The site addressed here, on a domain of CEMIP (UniProt Q8WUJ3), mixes exposed aromatic and aliphatic side chains with charged ones, most of them basic. A binder has to cover the nonpolar surface without leaving those charges buried and unpaired. All structures and binding outcomes below are computed, and none comes from an experiment.

Target sequence: NDFAYIEVDGKKYPSSEDGIQVVVIDGNQGRVVSHTSFRNSILQGIPWQLFNYVATIPDNSIVLMASKGRYVSRGPWTRVLEKLGADRGLKLKEQMAFVGFKGSFRPIWVTLDTEDHKAKIFQVVPIPVVKKKKL

Starting nanobody (VHH): QVQLVESGGGLVQPGGSLRLSCAASGFTFSSYDMTWVRQAPGKGPEWIAYIYSGGDTMRDDSTKGRFTISRDNAKNTLYLQMTSLKPEDTALYYCARGLSEWYPFDYRGPGTQVTVSS

Numbering is sequential along each chain and follows no antibody scheme. At the start, binder Asp33, Asp56 and Asp61 pair with target Arg79, Arg88 and Arg74, respectively. The binder's framework and CDR2 cover target Ile46, Gly75 and Pro76, while CDR3 lies across target Trp48, Phe51 and Ala55. Each trial mutates the baseline, the best design so far, and is compared with it.

## Trial 1: CDR3

The mutations p.Gly98Asp + p.Leu99Phe + p.Tyr103Gly give a predicted loss, and the starting design remains the baseline. Binder Gly98 originally grazes target Trp48 and Phe51, while binder Leu99 rests on target Phe51, Arg79 and Val80, and binder Tyr103 on target Ala55. The variant has no reliable placement. A carboxylate beside the aromatic rings may be costly, but its effect is not isolated.

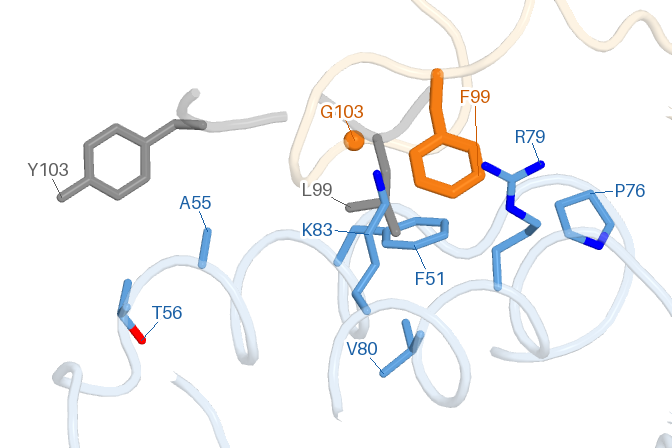
Binder p.Leu99Phe + p.Tyr103Gly, with old side chains gray, new ones orange and target residues, including Phe51, Ala55 and Arg79, blue. Each close-up shows one of several predicted models, with close polar atoms joined by dashes; only those that persist from model to model count as bonds in the text.

## Trial 2: All three CDRs

Predicted affinity with p.Ser31Asp + p.Ser53Asp + p.Gly54Ser + p.Leu99Phe + p.Tyr103Ser is higher, and all five mutations enter the baseline. Binder Phe99 keeps target Phe51 and Arg79 and exchanges Val80 for Lys83. Binder Ser103 gives up target Ala55 and only brushes Asn52. Binder Ser54 just reaches target Arg88, and neither new aspartate makes a lasting contact. The larger ring may help, as may negative charge near a basic surface.

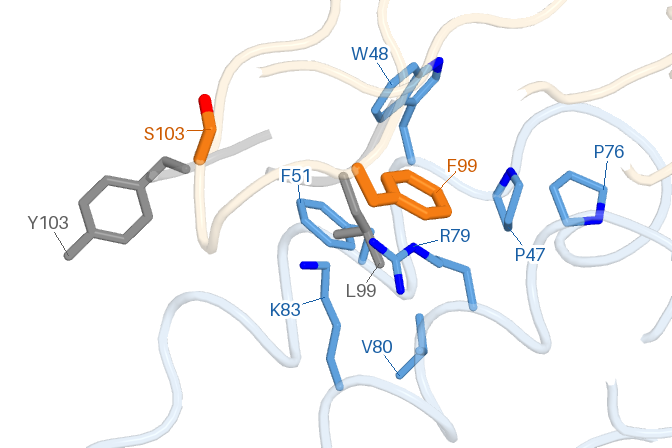
Binder p.Leu99Phe + p.Tyr103Ser with target Trp48, Phe51, Arg79 and Lys83.

## Trial 3: Positions 32 and 104

The pair p.Tyr32His + p.Pro104Tyr probably lowers predicted affinity and is not kept. Binder residue 32 stays off the target. Binder Tyr104 retains the backbone hydrogen bond that proline makes to target Asn52 and adds packing on Thr56, so the contacts do not explain the likely loss.

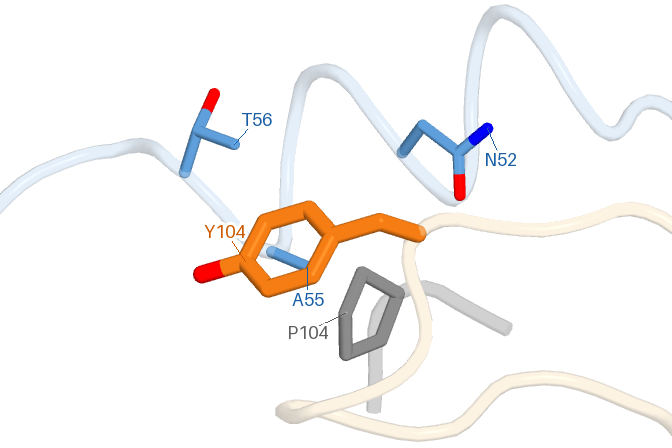
Binder p.Pro104Tyr beside target Asn52, Ala55 and Thr56.

## Trial 4: Positions 32, 58 and 104

Combining p.Tyr32His + p.Met58Phe + p.Pro104Tyr produces a large predicted loss, leaving the baseline unchanged. Binder Met58 lies against target Pro76 beforehand, and the mutated complex is too uncertain to read. Only position 58 distinguishes this variant from trial 3, which suggests that a rigid ring fits poorly where flexible methionine sits.

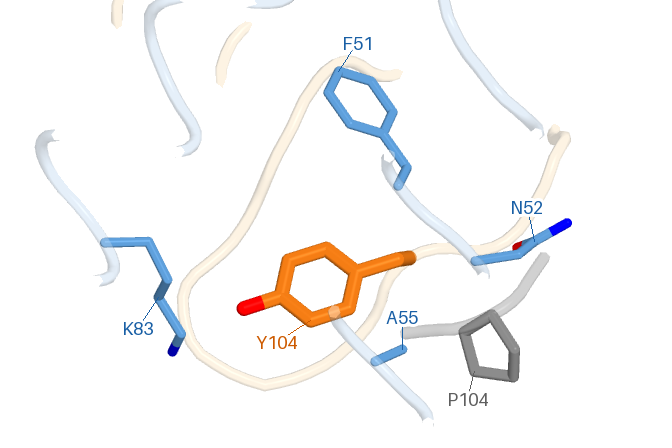
Binder p.Pro104Tyr with target Phe51, Asn52, Ala55 and Lys83.

## Trial 5: Position 100

On its own, p.Ser100Pro lowers predicted affinity and is discarded. Binder Ser100 has no persistent target contact, yet the proline variant cannot be placed with confidence. Proline restricts the backbone and removes an amide hydrogen, so it may distort CDR3 next to binder Phe99.

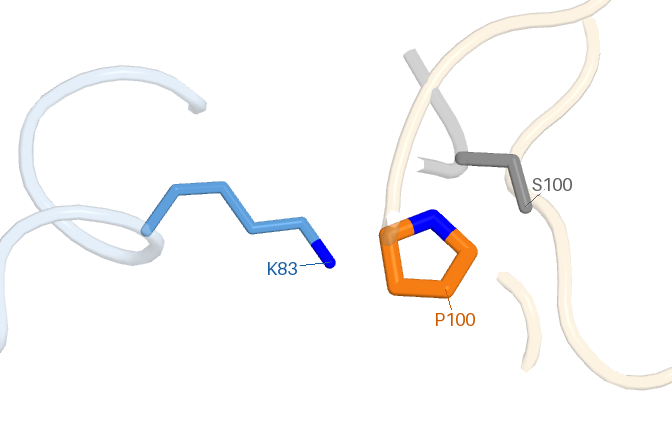
Binder p.Ser100Pro near target Lys83.

## Trial 6: Positions 59 and 107

With p.Arg59Glu + p.Tyr107His, predicted affinity is essentially unchanged, and the baseline stands. Neither original residue engages the target, and of the replacements only binder His107 skims target Trp48. Elsewhere, binder Asp53 gains a salt bridge to target Arg79, and binder Phe105 a backbone hydrogen bond to target Asn52. Additional modelled contacts thus need not bring a net gain.

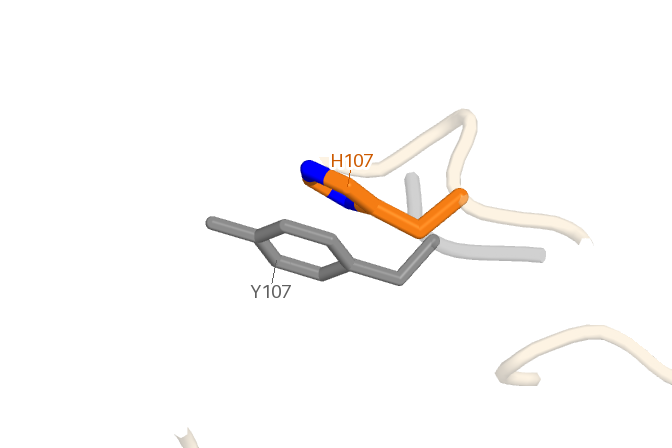
Binder p.Tyr107His, with no target residue near enough to draw.

## Trial 7: Positions 102 and 104

The mutations p.Trp102Lys + p.Pro104Tyr yield a predicted gain and are carried forward. Binder residue 104 trades its backbone hydrogen bond to target Asn52 for packing against target Trp48. Binder residue 102 has no stable contact in either form. Elsewhere, binder Tyr50 meets target Phe51, and binder Asp53 and Glu101 form salt bridges with target Arg79 and target Lys102, respectively. Since Tyr104 brings no evident benefit in trial 3, replacing binder Trp102 may let the loop seat the tyrosine differently.

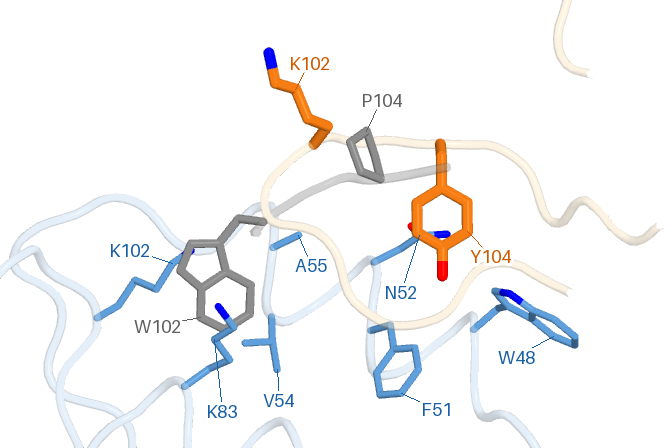
Binder p.Trp102Lys + p.Pro104Tyr with target Trp48, Phe51, Asn52 and Lys102.

## Trial 8: Positions 102 and 104 again

Introducing p.Lys102Trp + p.Tyr104Leu makes predicted affinity much lower, and neither is retained. Binder Leu104 leaves target Trp48 for Asn52, Ala55 and Thr56, with a backbone hydrogen bond to Asn52. Although other contacts appear, binder Tyr50, Asp53 and Phe99 lose target Phe51, Arg79 and Ala55, respectively. The interface seems to shift, and either mutation could be responsible.

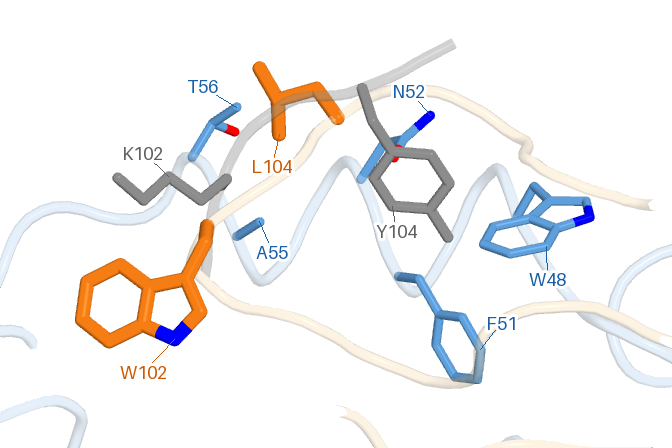
Binder p.Lys102Trp + p.Tyr104Leu with target Trp48, Asn52, Ala55 and Thr56.

## Trial 9: The CDR3 flanks

The set p.Ala96Val + p.Arg97Phe + p.Phe99Leu + p.Asp106Met incurs a large predicted loss and is dropped. In the baseline, binder Ala96 and Asp106 pack against target Trp48, to which the backbone of binder Arg97 hydrogen-bonds. Binder Phe99 now spans target Phe51, Val54, Ala55, Arg79, Val80 and Lys83. No dependable arrangement emerges for the variant, plausibly because both patches are disturbed at once.

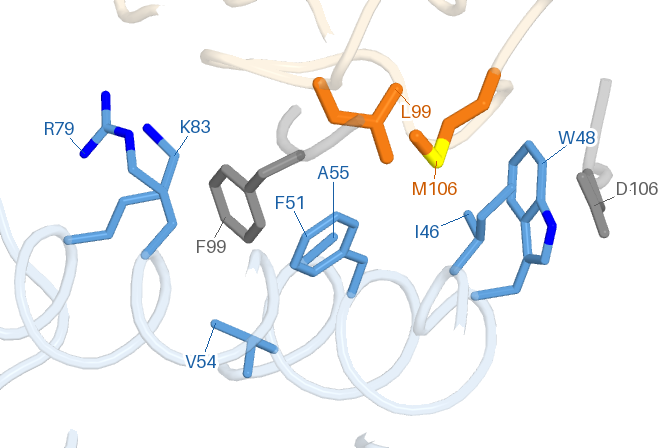
Binder p.Phe99Leu + p.Asp106Met with target Ile46, Trp48, Phe51 and Arg79.

## Trial 10: Positions 31, 102 and 104

The reversions p.Asp31Ser + p.Lys102Trp + p.Tyr104Pro sharply reduce predicted affinity, so the baseline holds. They remove the binder Tyr104 ring that contacts target Trp48, whereas binder Asp31 and Lys102 have no steady partners to lose. The new contacts are uncertain, but the result is consistent with the value of the pair introduced in trial 7.

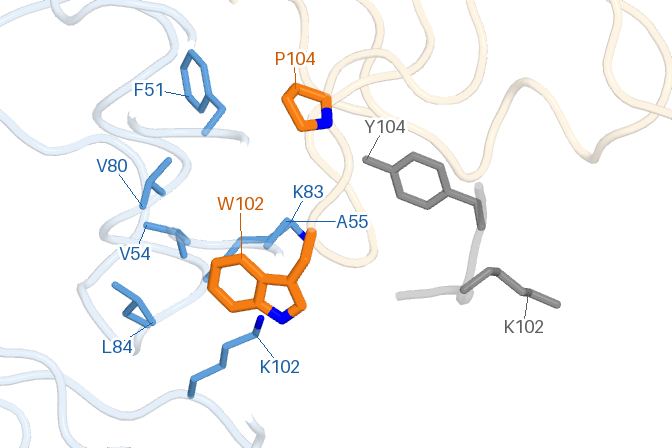
Binder p.Lys102Trp + p.Tyr104Pro near target Phe51, Lys83 and Leu84, with the old binder superposed on the new pose.

## Trial 11: Positions 32, 98 and 102

For p.Tyr32His + p.Gly98Val + p.Lys102Trp, the result is a large predicted loss, and the variant is set aside. Of the three binder residues, only Gly98 touches the target, lightly at Phe51, and the variant's pose is unreliable. Valine may crowd a space that suits glycine, although binder Trp102 also recurs in the losses of trials 8 and 10.

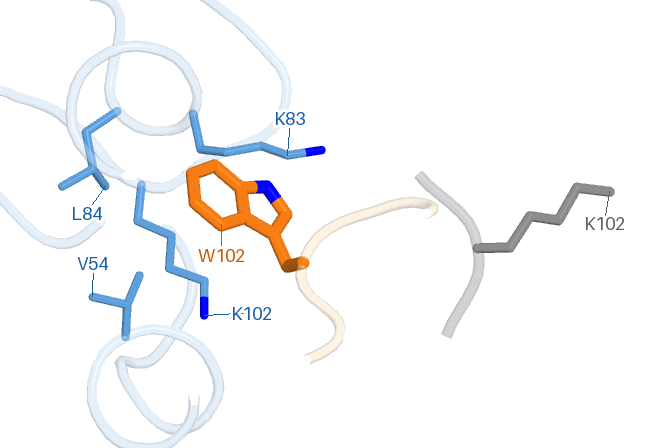
Binder p.Lys102Trp near target Val54, Lys83, Leu84 and Lys102, with the old binder overlaid on the new pose.

## Trial 12: CDR1 and CDR3

Together, p.Tyr32His + p.Thr35Leu + p.Phe99Trp + p.Phe105His raise predicted affinity and define a new baseline. Binder Trp99 contacts the same target residues as phenylalanine, and its larger ring may better fill the space between the helices bearing target Phe51 and Arg79. Binder residue 35 moves from target Ile46 to Pro76, while binder Ala96 takes up Ile46. Neither histidine engages the target. Binder Glu101 gains a salt bridge to target Lys83, but binder Tyr50 loses target Phe51, and binder Asp53 and Met58 lose target Arg79. No single mutation can be credited.

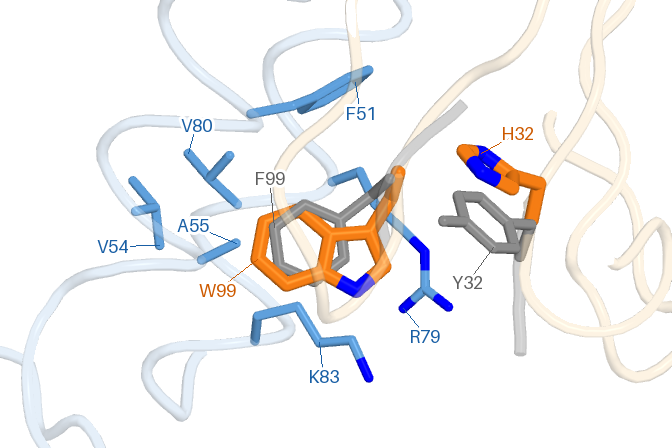
Binder p.Tyr32His + p.Phe99Trp with target Phe51, Val54, Ala55, Arg79, Val80 and Lys83.

## Trial 13: Positions 33 and 99

After p.Asp33Glu + p.Trp99Glu, predicted affinity is far lower, and the baseline is retained. Beforehand, binder Asp33 pairs with target Arg79 and binder Trp99 bridges the target helices. Afterward, no trustworthy pose is found. Despite the nearby positive charges, glutamate at 99 probably substitutes poorly for a ring on nonpolar surface, and the longer acid at 33 may also misalign its salt bridge.

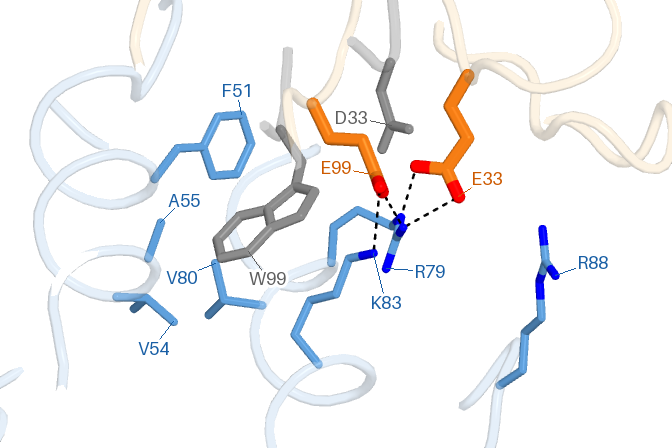
Binder p.Asp33Glu + p.Trp99Glu with target Phe51, Arg79, Lys83 and Arg88.

## Trial 14: Position 52

The single mutation p.Tyr52Gln gives a predicted loss and is not adopted. Binder Tyr52 lies against target Arg79, Glu82 and Arg88 and hydrogen-bonds to Glu82. Glutamine hydrogen-bonds to all three but packs only on Arg79. Among other rearrangements, binder Asp53 regains target Arg79, while binder Asp60 loses its salt bridge to target Arg74. The added hydrogen bonds, which compete with water, apparently fail to replace the ring's packing.

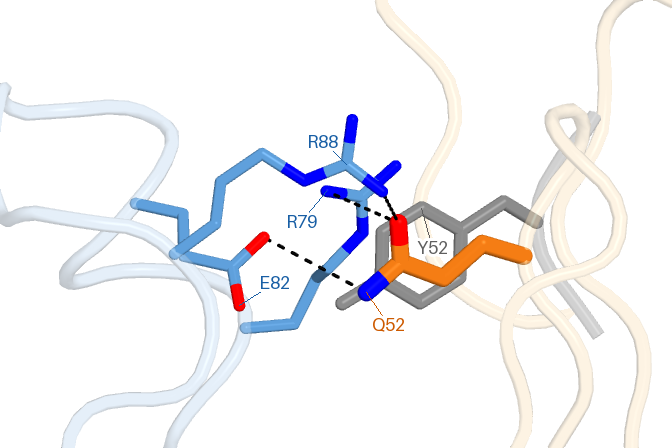
Binder p.Tyr52Gln with target Arg79, Glu82 and Arg88.

## What the predictions favor

The best design is that of trial 12, which accumulates the mutations of trials 2, 7 and 12. Its predicted affinity is far higher than that of the start, and its interface is modelled with moderate confidence.

Final sequence: QVQLVESGGGLVQPGGSLRLSCAASGFTFSDHDMLWVRQAPGKGPEWIAYIYDSGDTMRDDSTKGRFTISRDNAKNTLYLQMTSLKPEDTALYYCARGWSEKSYHDYRGPGTQVTVSS

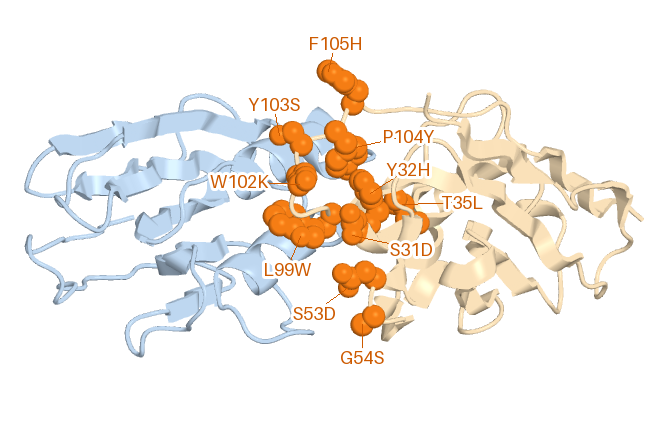
The final complex, with the target pale blue, the binder pale orange and side chains that differ from the start as orange spheres.

The predictions favor aromatic packing surrounded by acidic partners. Binder position 99 suits a large aromatic side chain between target Phe51 and Lys83. Binder Tyr104, favored alongside binder Lys102, joins binder Asp106 against target Trp48. Both preferences rest on combined mutations, whereas a single mutation supports binder Tyr52 against target Arg79, Glu82 and Arg88.

Binder Leu35, Trp47, Tyr50 and Met58 cover target Pro76, and binder Val37 and Ala96 cover target Ile46. Binder Asp33, Asp56, Asp60 and Glu101 pair with target Arg79, Arg88, Arg74 and Lys83, respectively, although none of these salt bridges is tested alone.

In the binder, the predictions disfavor proline at 100, glutamine at 52 and, in the background tested, phenylalanine at 58. With less certainty about the cause, they also disfavor replacing Gly98, restoring Trp102 or placing an acid at 99. Negative charge appears best placed opposite the target's basic side chains, with its nonpolar surface left to rings and aliphatic groups.